# Antibody Fv mutations against a conserved coiled coil protein from Pseudomonadota

Target sequence: MDRNAYVDKLKAQIEEWNAEIDKMQAQAHKAQAEARIKYETQLKEMRDQRDQAEEKMREARQASENAWQDMSTSMTAAWDNISDGFRNAMKRFQ

Starting Fv, with heavy chain (HC) and light chain (LC) each numbered sequentially: VH: EVQLVESGGGLVQPGGSLRLSCAASGFDDDVYSMHWVRQAPGKGLEWVAYIKTFTGNTYYADSVKGRFTISADTSKNTAYLQMNSLRAEDTAVYYCARVDVLVSPFNLALDYWGQGTLVTVSS VL: DIQMTQSPSSLSASVGDRVTITCRASQSIYIYLAWYQQKPGKAPKLLIYSASSLQSGVPSRFSGSRSGTDFTLTISSLQPEDFATYYCQQDYDNANITFGQGTKVEIK

Computed backbone of the complex, before any changes:
Amino acid sequence: MDRNAYVDKLKAQIEEWNAEIDKMQAQAHKAQAEARIKYETQLKEMRDQRDQAEEKMREARQASENAWQDMSTSMTAAWDNISDGFRNAMKRFQ
Amino acid sequence: EVQLVESGGGLVQPGGSLRLSCAASGFDDDVYSMHWVRQAPGKGLEWVAYIKTFTGNTYYADSVKGRFTISADTSKNTAYLQMNSLRAEDTAVYYCARVDVLVSPFNLALDYWGQGTLVTVSS
Amino acid sequence: DIQMTQSPSSLSASVGDRVTITCRASQSIYIYLAWYQQKPGKAPKLLIYSASSLQSGVPSRFSGSRSGTDFTLTISSLQPEDFATYYCQQDYDNANITFGQGTKVEIK
């Protein structure tokens, strides 16, 4: 997959994750104190994974085409780990 | 063209063992997961196990934990399912499937499937 | 385990009919749902991923939608080649993937 396709997929996923973060934040604002602590912990973990994805997107955008050929495997593996981390953060209180 | 080919199915007695192989060809991506999904005769699909070949992490359905072991040899583009302590309820067609992470970064939807290999566990 | 309950278990329809198949998750799974078609003696074929995204090469008469924990596969105009069994699959729990029990579509 070329670099532009990788970046487009990351951007789309980050937008979906931002929407879920916003939904969770609204739930946290309505919650009782004990439940709010759980939501805030979950939100922090979700935001941490989203921020890592944004960093990978920046790295991909800055890479030359030759550098991308050398990086694409490690960038794809990093993406998988970040995606699992975000999903696991969402699952924590279900 | 991409292809997944299962082999190693057959007839085995309860308590016996079989090793299934899934040979992949024509794929360009090196960050992928390999899955086994089974289907008992006349029944629905049941996910069995998968391995992330790039980390070695493995995941198993509760019905097979402790009895089945998934592994991969990426130099041979082949995944394996070692099935021990087989039971009659393990009788099924076993499909291998593959998810290329860059093609499907949002999910584990199984977009590449083999043709299946039949495992029969009977006395 | 996340239980995926499909309905109906089977249906009969005529060529040209609009067909709707439902899959209900036992908990929230966000958009982590796929739909598969399986014909007798063949491996499943991916139709829809992420609840509503059409897989490449799948005819546009297939569509997917989500309302909360209810997911719907729609065939807008049933064709003879759509005679098959359809399965939903969640991957929200990536350590324990589960399928629905299947819906058989028969042509009248």

All structures and binding effects here were predicted by computation, not measured.

## Trial 1: HC K52N/N107P

HC Lys52 in CDR-H2 formed salt bridges with target Asp80 and Asp84, while HC Asn107 in CDR-H3 grazed target Arg87. Changing both was expected to reduce affinity, so the starting Fv remained the parent sequence. No reliable binding mode emerged. Neutral asparagine cannot form salt bridges, and proline may also have strained the loop.

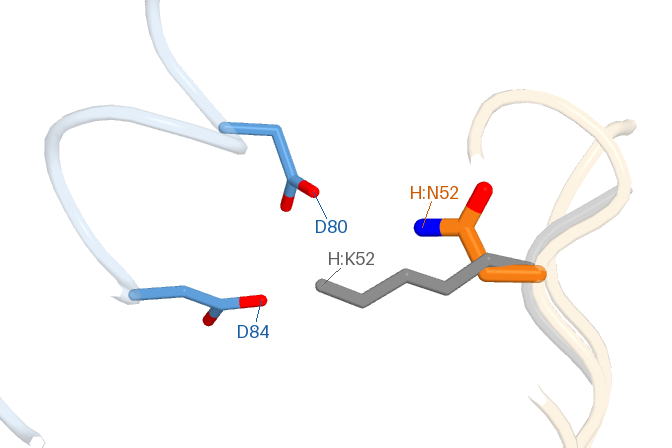
HC K52N overlaid on the parent pose near target Asp80 and Asp84, with the old side chain gray, the new one orange and target residues blue. Dashes in these pictures mark polar contacts in a single prediction; the text goes by what most predictions agree on, which may be fewer bonds.

## Trial 2: HC P105V

HC Pro105 in CDR-H3 rested against target Lys9 and Trp79. Valine was expected to reduce affinity sharply and was dropped. The complex became uncertain. Since both residues are small and nonpolar, proline's ring and backbone rigidity probably mattered more than hydrophobicity.

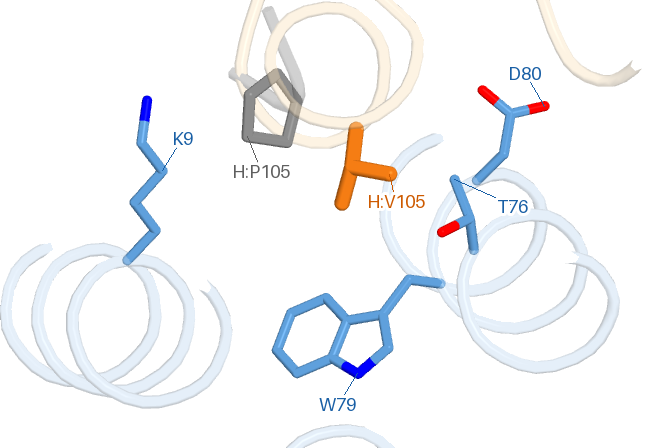
HC P105V with target Lys9, Thr76, Trp79 and Asp80.

## Trial 3: HC F54Y and LC D93N

HC Phe54 in CDR-H2 lay against target Ala77 and Asp80, and LC Asp93 in CDR-L3 made a salt bridge with target Lys91. A large reduction in affinity was expected, leaving the parent sequence unchanged. The variant could not be placed dependably. Losing the charge pair or accommodating an extra hydroxyl could each have been costly.

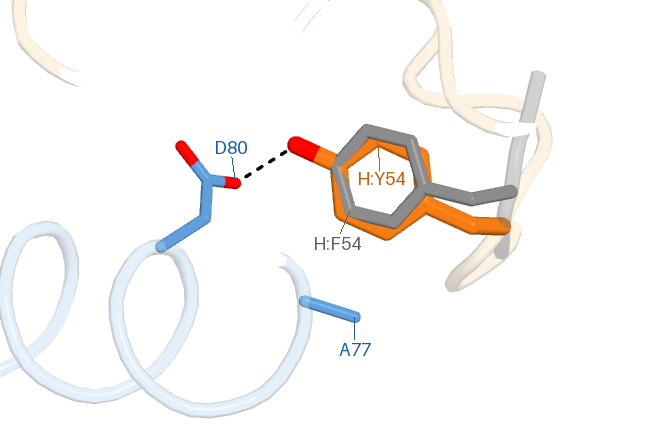
HC F54Y beside target Ala77 and Asp80.

## Trial 4: HC V31Y/K52L

HC Val31 in CDR-H1 nestled against target Thr73, Thr76 and Ala77, while HC Lys52 paired with target Asp80 and Asp84. These mutations were expected to reduce affinity greatly and were discarded. With no trustworthy pose, the cause was unclear: tyrosine may have crowded the helix, and leucine offered the aspartates no charge partner.

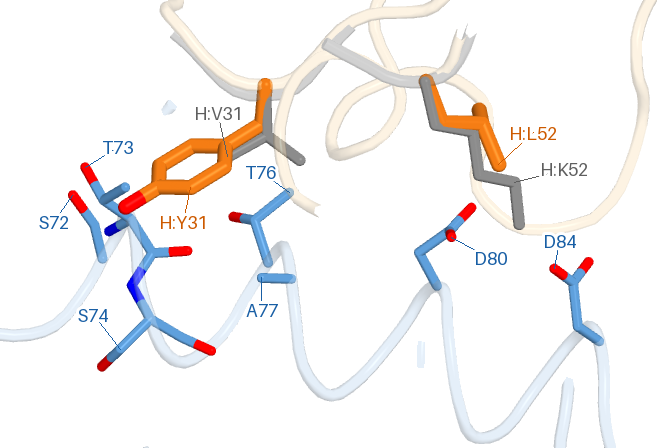
HC V31Y/K52L overlaid on the parent pose near target Thr73, Thr76, Ala77, Asp80 and Asp84.

## Trial 5: LC Y92T/N94S

In CDR-L3, LC Tyr92 covered target Met90, Lys91 and Gln94, hydrogen bonding to Gln94 and the Met90 backbone. LC Asn94 hydrogen bonded to target Asp84 and Lys91 and leaned on Arg87. The pair was set aside, as it was expected to reduce affinity substantially. Its placement was unresolved, but the shorter side chains probably could not span that network.

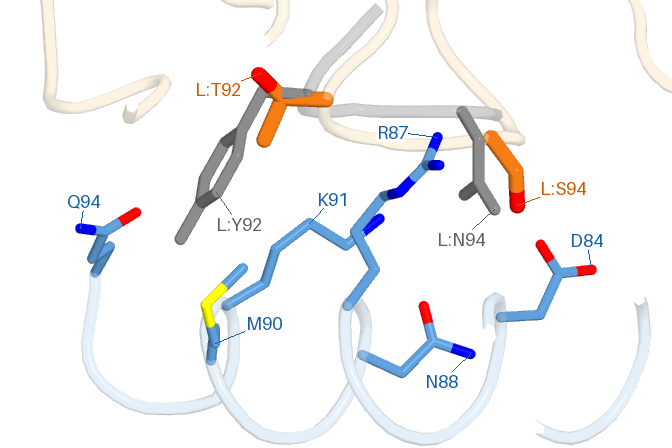
LC Y92T/N94S overlaid on the parent pose near target Asp84, Arg87, Met90, Lys91 and Gln94.

## Trial 6: LC Y30R

LC Tyr30 in CDR-L1 contacted target Glu20 and Met90 and hydrogen bonded to the Glu16 backbone. Arginine was expected to reduce affinity, so tyrosine stayed. No clear binding mode was found. Despite the nearby glutamates, tyrosine's particular shape apparently counted for more than a complementary charge.

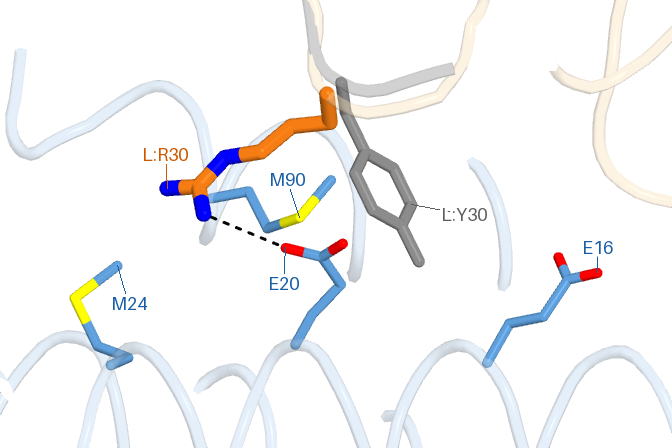
LC Y30R with target Glu16, Glu20, Met24 and Met90.

## Trial 7: HC D30E/N107S

HC Asp30 in CDR-H1 hydrogen bonded to target Thr73, and HC Asn107 only brushed target Arg87. Together the mutations were expected to enhance affinity, and both entered the parent sequence.

HC Glu30 kept the hydrogen bond and added packing against target Thr73, plausibly through its extra methylene. HC Ser107 remained marginal, while HC Val103 and Phe106 lost contacts with target Lys9. The gain could not be assigned to either mutation alone.

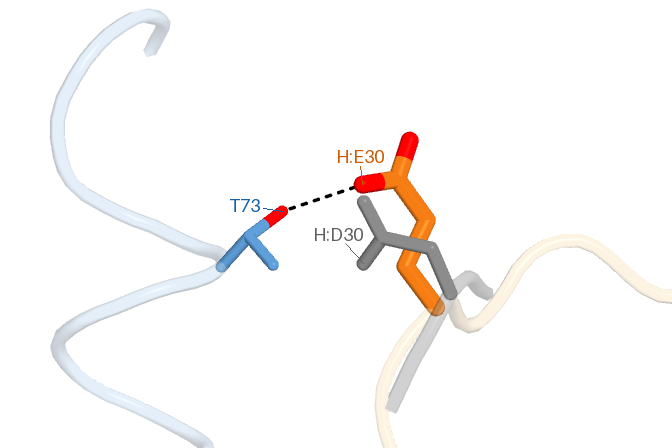
HC D30E next to target Thr73.

## Trial 8: LC Y30W/Y92N

LC Tyr30 lay against target Glu20 and Met90. LC Tyr92 covered target Met90, Lys91 and Gln94, with hydrogen bonds to each. Replacing both tyrosines was expected to reduce affinity severely, and the parent sequence stood. The pose was unreliable. Enlarging one ring while removing the other may have spoiled the fit around target Met90.

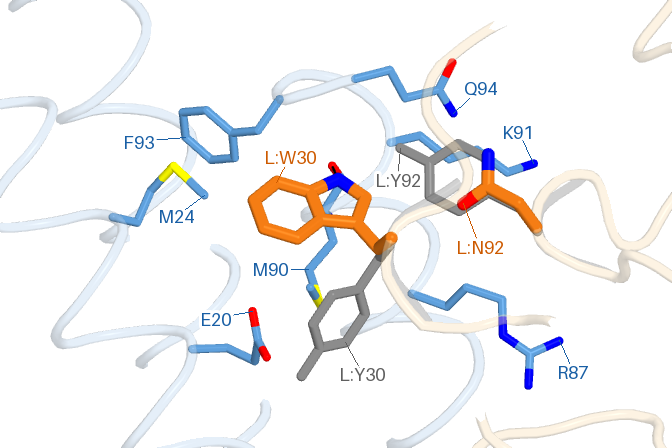
LC Y30W/Y92N around target Glu20, Met90, Lys91 and Gln94.

## Trial 9: HC V31S

HC Val31 sat against target Thr73, Thr76 and Ala77. Serine brought a large expected reduction in affinity and was not retained. The Fv no longer had a well-defined position. This patch of methyl groups probably favored a compact nonpolar partner, consistent with the earlier tyrosine variant.

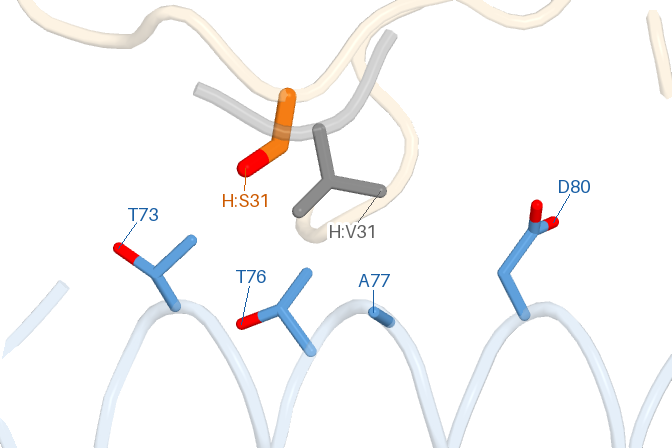
HC V31S overlaid on the parent pose near target Thr73, Thr76, Ala77 and Asp80.

## Trial 10: HC F54Y/S107N

HC Phe54 now contacted target Thr73 and Ala77, and HC Ser107 skimmed target Arg87. This combination was expected to reduce affinity markedly, so neither mutation was kept.

HC Tyr54 traded target Thr73 for Asp80, gaining a hydrogen bond, while HC Asn107 stayed peripheral. Elsewhere, contacts with target Trp79, Ser83 and Gln94 were lost and others with Tyr6 and Lys9 appeared. The new bond may not have repaid the altered packing, though the contacts did not explain so large a drop.

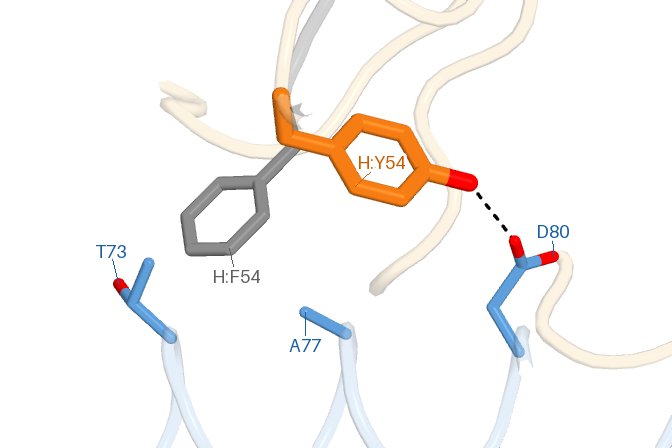
HC F54Y with target Thr73, Ala77 and Asp80.

## Trial 11: LC S28F

LC Ser28 in CDR-L1 hardly reached target Gln94. Phenylalanine was expected to enhance affinity and joined the parent sequence.

Its ring settled against target Met90 and Gln94. HC Leu102 also gained contact with target Tyr6, although HC Phe106 lost its backbone hydrogen bond to target Arg87. Covering more of the nonpolar methionine was the likely benefit.

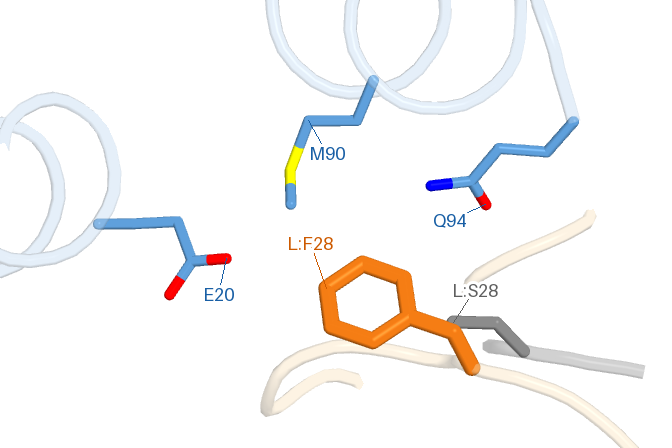
LC S28F beside target Glu20, Met90 and Gln94.

## Trial 12: HC D29F and LC Y30W

HC Asp29 in CDR-H1 made glancing contact with target Met1. LC Tyr30 touched target Trp17, Glu20 and Met90 and hydrogen bonded to the Glu16 backbone. The two mutations were expected to reduce affinity and were left behind.

HC Phe29 found no lasting partner. LC Trp30 kept target Glu20 and Met90 but lost Trp17 and the hydrogen bond. The pose shifted, giving HC Asp28 contact with target Met1 while costing contacts at Thr76 and Ala77. Tryptophan may have been too bulky, although it was never tested alone.

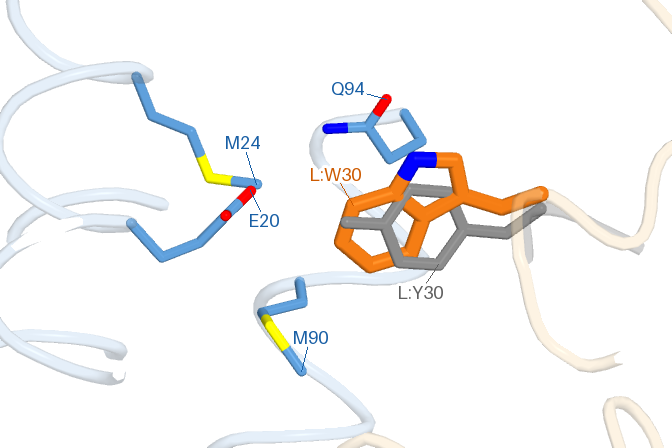
LC Y30W near target Glu20, Met24, Met90 and Gln94, with the old binder overlaid on the new pose.

## Trial 13: HC F106L and LC Y32R

HC Phe106 in CDR-H3 sat among target Leu10, Gln13, Trp17, Trp79 and Ser83, and LC Tyr32 in CDR-L1 lay against target Arg87. Affinity was expected to fall steeply, so the parent sequence was retained.

The Fv adopted a different pose, with HC Leu106 touching target Gln52 and LC Arg32 hydrogen bonding to it. Leucine may have underfilled the original aromatic site, and arginine may have been repelled by target Arg87.

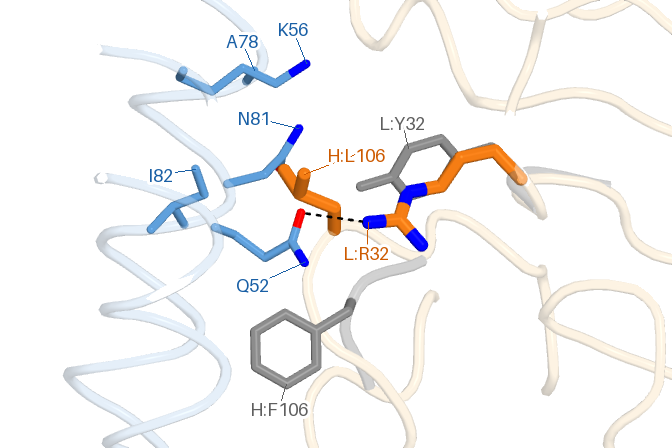
HC F106L and LC Y32R near target Gln52 and Lys56, with the old binder overlaid on the new pose.

## Trial 14: HC S33H/L102V

HC Ser33 in CDR-H1 had no consistent target contact. HC Leu102 in CDR-H3 touched target Met1, Tyr6 and Thr76 and made a backbone hydrogen bond to Lys9. The mutations were expected to enhance affinity, and the parent sequence took both.

HC His33 hydrogen bonded to target Asp80, while HC Val102 kept only the Met1 and Lys9 interactions. HC Val101 gained target Trp79, HC Leu108 gained target Arg87, and the HC Phe106 backbone bond to Arg87 returned. Histidine's reach and a reseated CDR-H3 may both have helped.

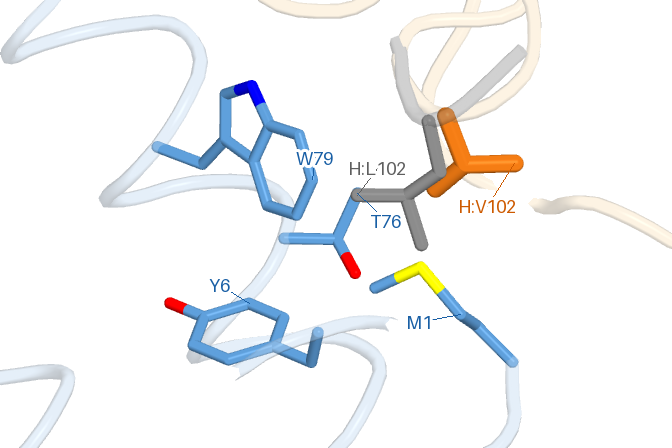
HC L102V with target Met1, Tyr6, Thr76 and Trp79.

## Trial 15: HC H33S/S107N

HC His33 hydrogen bonded to target Asp80, and HC Ser107 lay at the fringe of target Arg87. Restoring the starting residues was expected to reduce affinity, so the parent sequence was unchanged.

HC Ser33 lost the bond, and HC Asn107 remained marginal. HC Val101 and Pro105 left target Trp79, despite gains elsewhere at target Thr73 and Tyr6. This suggested a role for histidine, but the simultaneous change at HC 107 prevented a firm attribution.

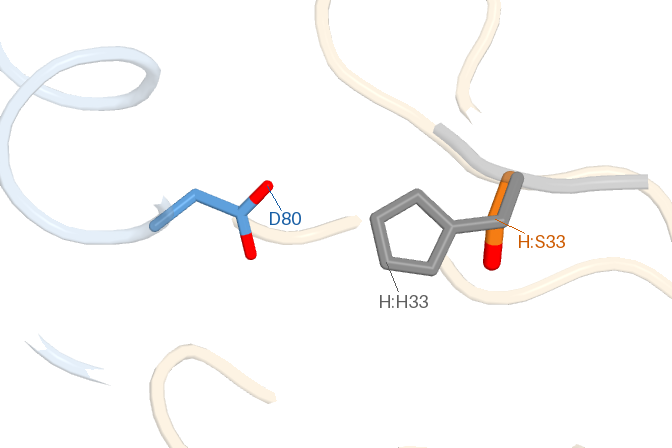
HC H33S beside target Asp80.

## The final design

The best design came from trial 14 and carried HC D30E/S33H/L102V/N107S and LC S28F. It had a confidently modelled interface and was expected to enhance affinity greatly over the starting Fv.

Final sequence: VH: EVQLVESGGGLVQPGGSLRLSCAASGFDDEVYHMHWVRQAPGKGLEWVAYIKTFTGNTYYADSVKGRFTISADTSKNTAYLQMNSLRAEDTAVYYCARVDVVVSPFSLALDYWGQGTLVTVSS VL: DIQMTQSPSSLSASVGDRVTITCRASQFIYIYLAWYQQKPGKAPKLLIYSASSLQSGVPSRFSGSRSGTDFTLTISSLQPEDFATYYCQQDYDNANITFGQGTKVEIK

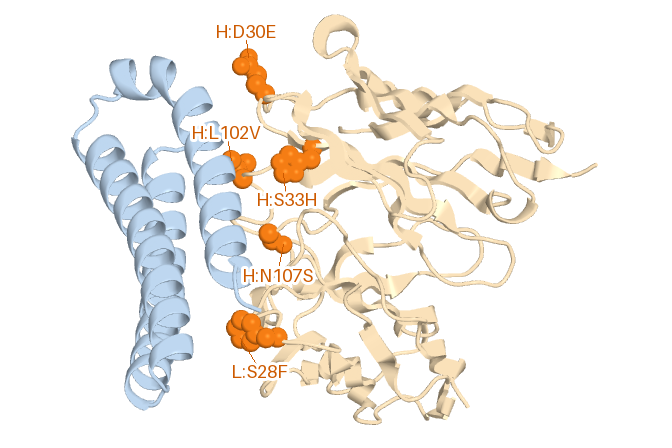
The final complex, with the target pale blue, the binder pale orange and side chains differing from the start as orange spheres.

## What this target wants from a binder

The predictions favored close packing on the target's helices, flanked by complementary charges. Around target Trp79, that meant rigid HC Pro105 and aromatic HC Phe106. Target Thr73, Thr76 and Ala77 suited compact, nonpolar HC Val31 alongside HC Phe54 and Glu30. Target Met90 favored a cluster of rings from LC Phe28, Tyr30 and Tyr92, while Arg87 met LC Tyr32 and Asp91.

Target Asp80 and Asp84 were served by positive HC Lys52 and by hydrogen bonds from HC His33 and LC Asn94, and target Lys91 paired with LC Asp93. Most of these preferences came from paired mutations and were therefore tentative.

The predictions disfavored variants that neutralized those salt bridges, shrank the aromatic contacts, replaced HC Val31, Pro105 or LC Tyr30, or put tyrosine at HC 54. Every favored variant altered a position with little initial contact and left the main anchors in place.